Engineer: This site on the SMc04008-like domain-containing protein mixes greasy methionines and leucines with charged side chains, many of them arginines. How does a nanobody cover the first kind while accommodating the second?

The target is: MVEYSDAAAAAAFRRLVHHLQQRTDAQNVDLMGLAGFCRNCLGDWLSEASEGALTRDQGREAVYGMPYTEWKAAHQSAATPEQLARMEESLRRNRELGL

The starting nanobody is: EVQLVESGGGLVQPGGSLRLSCAASGFVFFPFSIIGWVRRAPGKGEELVARISLSTGSTYYADSVKGRFTISADISKNTAYLQMNSLRVEDTAVYYCARELEDFVVPEGLNIWGQGTLVTVSS

Predicted structure:
Amino acid sequence: MVEYSDAAAAAAFRRLVHHLQQRTDAQNVDLMGLAGFCRNCLGDWLSEASEGALTRDQGREAVYGMPYTEWKAAHQSAATPEQLARMEESLRRNRELGL
Amino acid sequence: EVQLVESGGGLVQPGGSLRLSCAASGFVFFPFSIIGWVRRAPGKGEELVARISLSTGSTYYADSVKGRFTISADISKNTAYLQMNSLRVEDTAVYYCARELEDFVVPEGLNIWGQGTLVTVSS
């Protein structure tokens, strides 16, 4: 089993966050459909891992580089029926896996 | 295929209680779901009665029902509930359940609504 340091994990996470900040064309609904998580999930996980140091909104802000409400207004498009259907199926798979 | 199914409506006397259920069919509730109950009385517009965020547990109640109605949900059963106590004649309406997604822009025609259940409060 391959192990890595907390420092390496943190650096990789920050790289992921930066990548997603640049890819504003990748809609959260499409990320959800593909893999069952999106930017909001990462922000929420960060908040949860902080054990109260970060609110949900602060965790999301850390991932977006701005308040989520601003990012949503600037970059998030309305979901289509097809995007929603794919997301619903993906989330059903999450539930089956206990995610 | 994808639908919300309301149940638990009926005729009840003033002061009585009813428990409405709202079950998801063809999909599941998940934490970022928002479930709401909306009612339509004869000849009147829609009134948002109660809302619950499944991610935070936070609730909203219309002033007309505060202290009398309680919204809750059981994610494992894909079901939301509206407990209605101390019912009054003015609570008579068709009650609709709706599911919204907290973190997404969903055009109004794509939010999921139930077909409604009638609650009649009369002596």

Analyst: All structures and effects here come from computation, not experiment. Numbering runs sequentially along each chain rather than by an antibody scheme, and residues are the binder's unless marked as the target's.

Engineer: What about Pro31Ser, Ser55Arg and Gly109Glu together? Ser55 grazes target Arg56, while the others make no lasting contact.

Analyst: Predicted binding is greatly reduced. No reliable pose emerges, and these sparse contacts don't explain why.

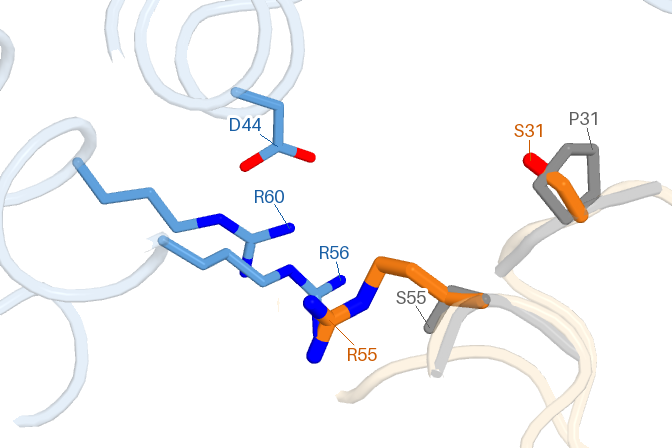
Pro31Ser and Ser55Arg are overlaid on the earlier pose, old side chains gray and new orange, with target Asp44, Arg56 and Arg60 blue. The close-ups each come from a single predicted structure, whose polar contacts are dashed; the text goes by what most predictions agree on, which may be fewer bonds.

Engineer: And Thr56Ser with Asp103Asn? Thr56 brushes target Arg56. In CDR3, Asp103 salt-bridges target Arg60 and makes backbone hydrogen bonds with target Tyr68 and Gln76.

Analyst: The pair is expected to hurt badly, leaving the pose uncertain. Asparagine keeps aspartate's shape without its charge, so the salt bridge is a likely casualty.

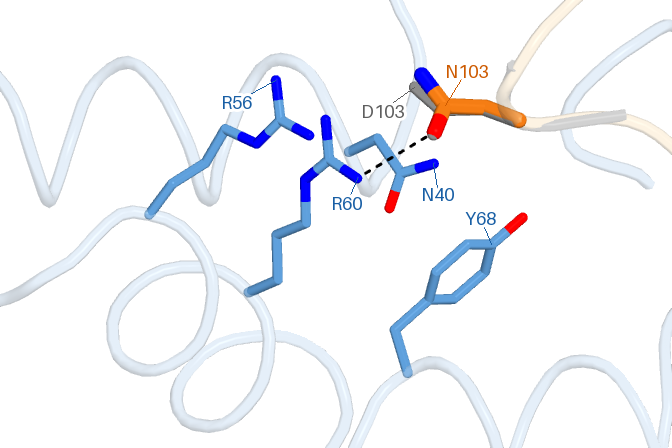
Asp103Asn appears with target Asn40, Arg56, Arg60 and Tyr68.

Engineer: Leu101His with Phe104Met? Leu101 skims target Leu84, Met87 and Glu88, while Phe104 nestles against target Asn28, Val29, Met32 and Met87.

Analyst: Predicted binding is sharply reduced, with no settled placement. Flexible methionine may fill that largely nonpolar patch less well than a ring, though the more polar histidine could contribute.

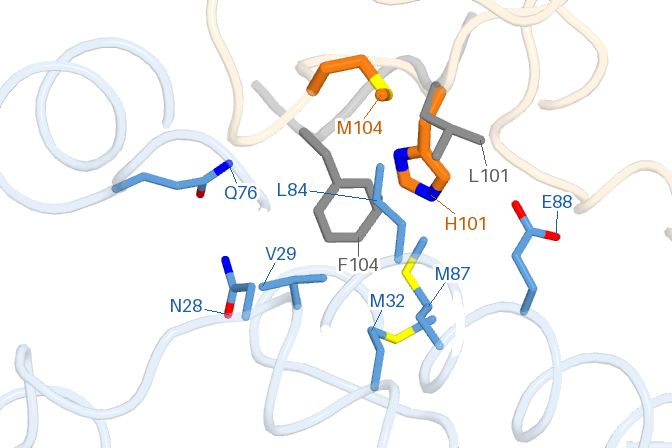
Leu101His and Phe104Met are overlaid on the earlier pose near target Val29, Met32 and Met87.

Engineer: Ser33Asp with Ser55Tyr? Only Ser55 reaches the target, lightly, at its Arg56.

Analyst: They are expected to hurt severely, and no clear pose remains. Added charge or bulk might be responsible.

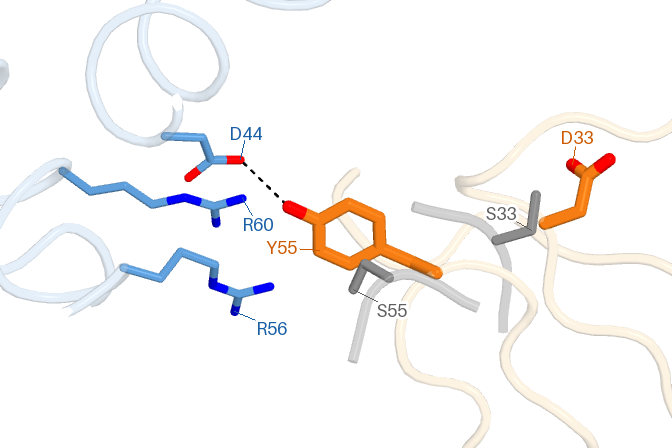
Ser33Asp and Ser55Tyr appear with target Asp44, Arg56 and Arg60.

Engineer: Ser55Arg, Thr56Asp and Glu100Tyr? The two CDR2 residues graze target Arg56, and Glu100 has no stable partner.

Analyst: Predicted binding is improved, and all three carry forward. Arg55 lies against target Arg56 despite their like charges, and Val105 gains contact with target Gln76. Asp56 and Tyr100 make no lasting contact. Asp56 might offset the nearby positive charge, but no mutation can be credited alone.

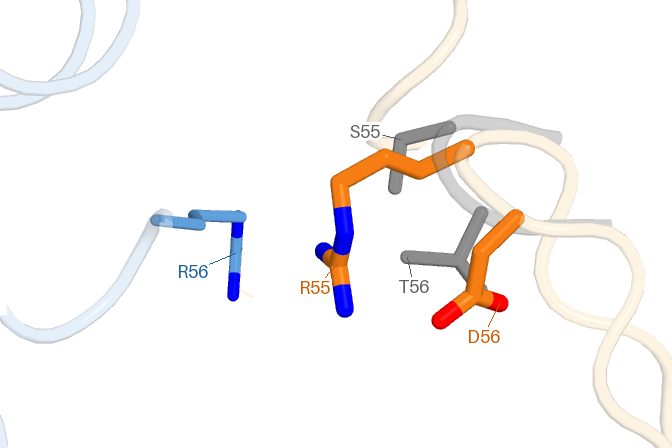
Ser55Arg and Thr56Asp appear with target Arg56.

Engineer: Val28Pro with Phe29Pro, in CDR1? Val28 rests on target Arg95, which Phe29 just reaches.

Analyst: Against the new best design so far, predicted binding is greatly reduced, without a dependable pose. Prolines restrict the backbone and remove its amide hydrogens, perhaps distorting the loop.

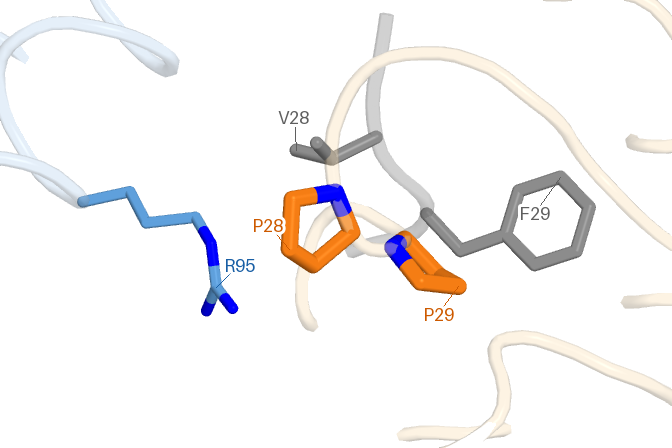
Val28Pro and Phe29Pro appear with target Arg95.

Engineer: Arg99Tyr with Asp103Leu? The originals pair with target Glu88 and Arg60, respectively.

Analyst: This is expected to hurt badly. Placement becomes uncertain, plausibly because neutral side chains can form neither salt bridge.

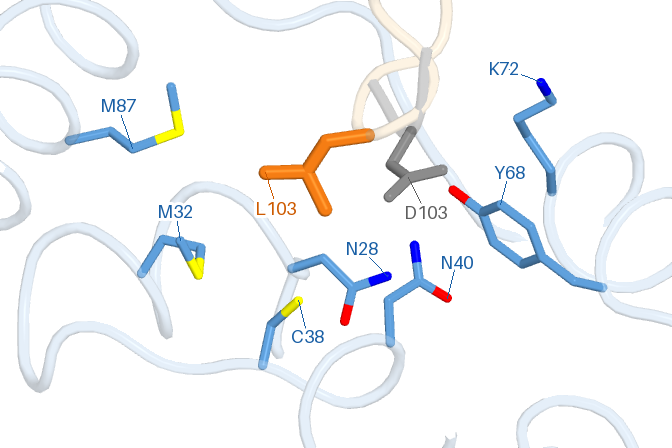
Asp103Leu is shown with target Met32, Asn40, Tyr68 and Lys72.

Engineer: Gly109Glu alone? That CDR3 glycine has no steady partner.

Analyst: Predicted binding is sharply reduced, with no reliable pose. Contacts don't explain it, though the loop may need glycine's flexibility in this particular sequence.

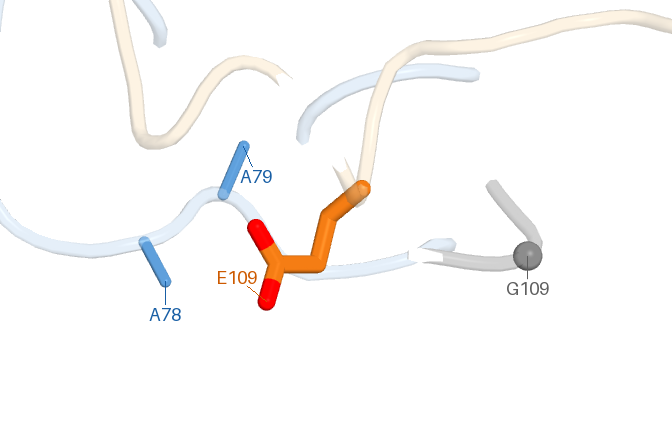
Gly109Glu is overlaid on the earlier pose near target Ala78 and Ala79.

Engineer: Phe27His, Arg99His and Leu110Phe? Phe27 brushes target Glu88, Arg99 salt-bridges it, and Leu110 leans on target Pro81 and Leu84.

Analyst: Together they are expected to hurt severely, leaving no clear pose. Histidine, shorter than arginine and mostly neutral, probably cannot keep the bridge.

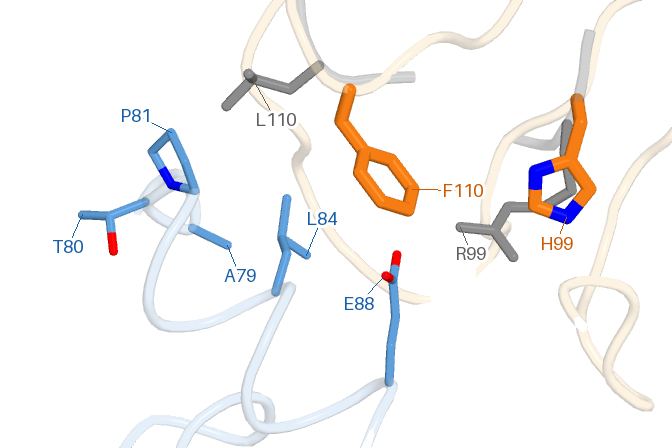
Arg99His and Leu110Phe appear with target Pro81, Leu84 and Glu88.

Engineer: Arg55Asn with Phe104Tyr? Arg55 touches target Arg56, and Phe104 occupies the patch around target Met32.

Analyst: Predicted binding is greatly reduced, and the pose is unresolved. Burying tyrosine's hydroxyl may be costly, although losing Arg55 could also matter.

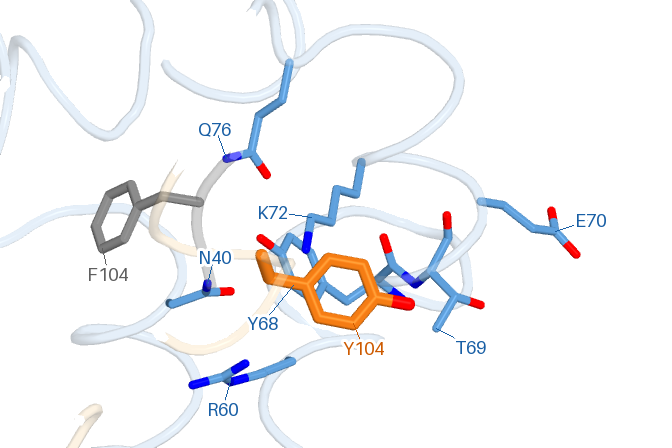
Phe104Tyr is overlaid on the earlier pose with target Arg60, Tyr68 and Lys72.

Engineer: Leu110Phe by itself, replacing the leucine against target Pro81 and Leu84?

Analyst: It is expected to hurt. Phe110 holds no steady contact, suggesting the ring fits poorly. Glu102 loses its bridge to target Arg56 and Val105 its contact with target Gln76, although Gly26 gains a backbone hydrogen bond to target Arg92.

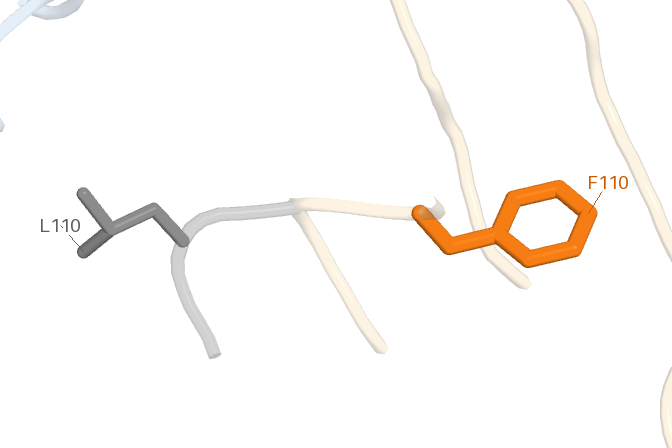
Leu110Phe is shown with the old binder laid onto the new pose.

Engineer: Glu102Trp with Val105Glu? Glu102 salt-bridges target Arg56 and has a backbone hydrogen bond with target Lys72. Val105 lies along target Lys72, Gln76, Ser77 and Ala78, pairing backbones with target Ala79.

Analyst: Predicted binding is sharply reduced, without a settled pose. Removing a charge pair while pressing a carboxylate against the target's loop is a plausible cause.

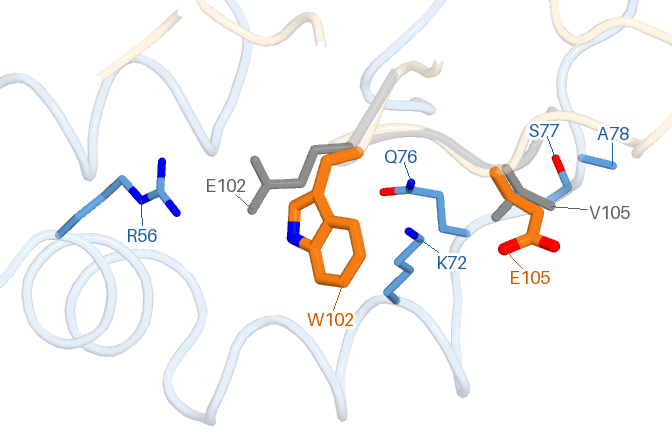
Glu102Trp and Val105Glu appear with target Arg56, Lys72 and Ala78.

Engineer: Pro31Ser alone? This CDR1 proline makes no lasting contact.

Analyst: It is expected to help, and joins the best design so far. Ser31 has no steady partner either, but Phe27 now rests on target Glu88 and Val28 on target Leu91 and Arg92, while Phe32 leaves target Met32 and Leu91. Releasing proline's constraint probably lets the loop resettle.

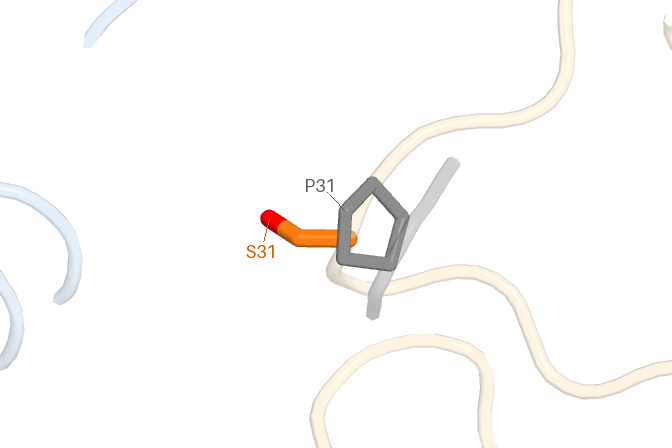
Pro31Ser is shown with no target residue close enough to draw.

Engineer: Phe32Gly with Gly109Glu? Phe32 now sits against target Asn40 and Cys41, and Gly109 still lacks a partner.

Analyst: Predicted binding is improved, and both carry forward. Neither new residue makes lasting contact, so the gain is unexplained. Since Gly109Glu alone is strongly disfavored in the earlier design, Ser31 or Gly32 may change how it is accommodated.

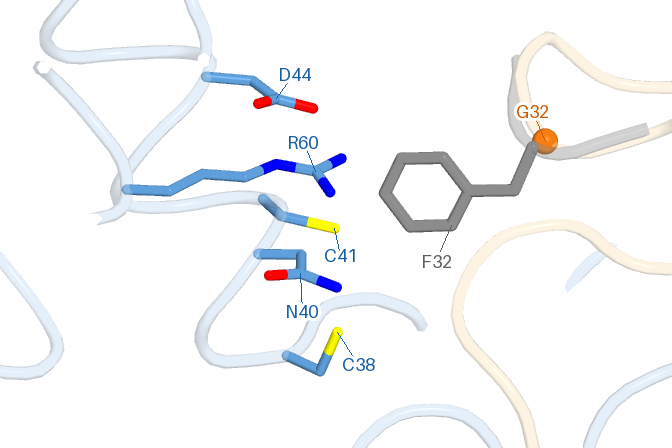
Phe32Gly appears with target Cys38, Asn40 and Cys41.

Engineer: Phe27Val, Arg99Asn and Leu101Val? Phe27 and Arg99 both engage target Glu88, and Leu101 rests on target Met87.

Analyst: They are expected to hurt badly, with no dependable placement. All three replacements are shorter and may fall short of their partners, and asparagine lacks arginine's charge.

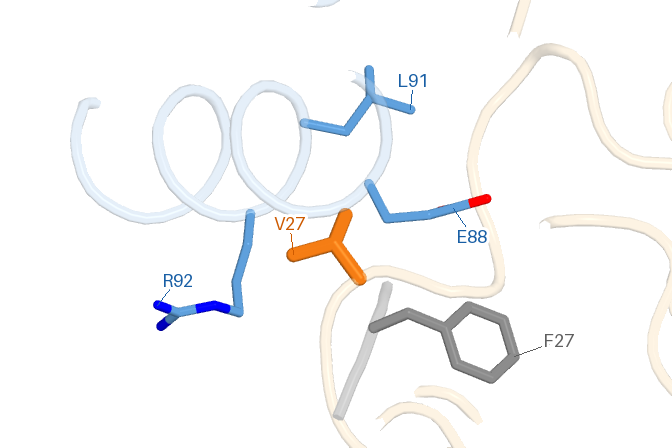
Phe27Val is overlaid on the earlier pose near target Glu88, Leu91 and Arg92.

Engineer: Arg55Lys, Arg99Lys and Val106Tyr? Arg55 lies against target Arg56 and near target Arg60, Arg99 bridges to target Glu88, and Val106 grazes target Leu84.

Analyst: Predicted binding is greatly reduced, with no clear pose. The charges are preserved, so arginine's reach and shape may matter, or tyrosine may be too bulky.

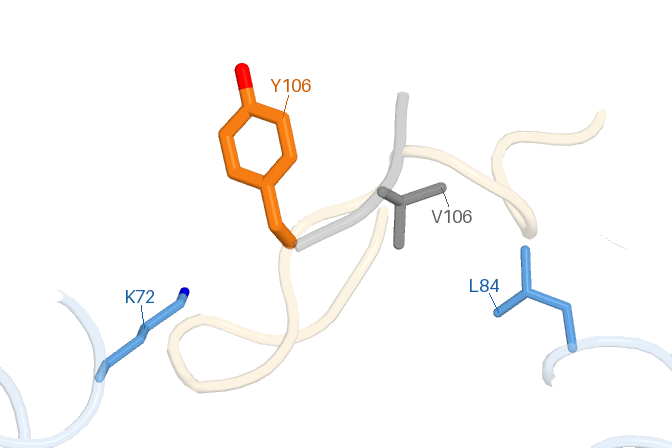
Val106Tyr is overlaid on the earlier pose near target Lys72 and Leu84.

Engineer: Val105Pro with Pro107Ser? Both originals touch target Ala78, and Val105 also meets target Ser77 and pairs backbones with target Ala79.

Analyst: This is expected to hurt severely, leaving placement uncertain. Proline has no amide hydrogen and may disrupt the backbone pairing, while serine may loosen the loop.

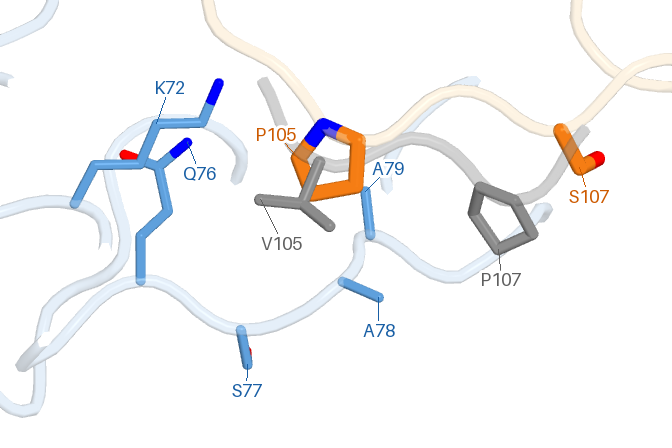
Val105Pro and Pro107Ser appear with target Ser77, Ala78 and Ala79.

Engineer: Which design is best overall?

Analyst: The one carrying Pro31Ser, Phe32Gly, Ser55Arg, Thr56Asp, Glu100Tyr and Gly109Glu. Its predicted binding is greatly improved over the start, and its interface is modelled with confidence.

Its sequence is: EVQLVESGGGLVQPGGSLRLSCAASGFVFFSGSIIGWVRRAPGKGEELVARISLRDGSTYYADSVKGRFTISADISKNTAYLQMNSLRVEDTAVYYCARYLEDFVVPEELNIWGQGTLVTVSS

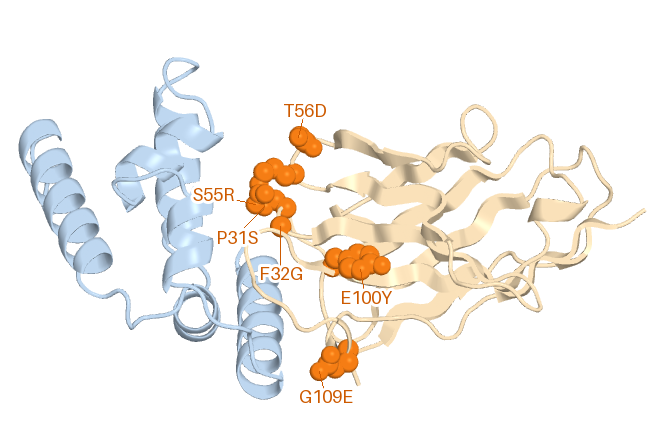
The final complex shows the target pale blue, the binder pale orange and the changed side chains as orange spheres.

Engineer: So what does this target want?

Analyst: The predictions favor a CDR3 with Arg99 and Asp103 opposite the charges of target Glu88 and Arg60, and phenylalanine at 104 against target Val29, Met32 and Met87. They favor compact nonpolar Val105 and Pro107 along the target's loop, with backbone pairing to its Ala79, and leucines at 101 and 110 against target Met87 and Leu84. In CDR1, hydrophobic Phe27, Val28 and Phe30 cover the target's helix from Glu88 to Arg95.

Designs that neutralize those two salt bridges, enlarge Leu110 or put prolines into contacting segments fare worse, though most of that evidence comes from combined mutations. The predicted gains come from positions around the core contacts, where a mutation's effect can depend on the rest of the sequence.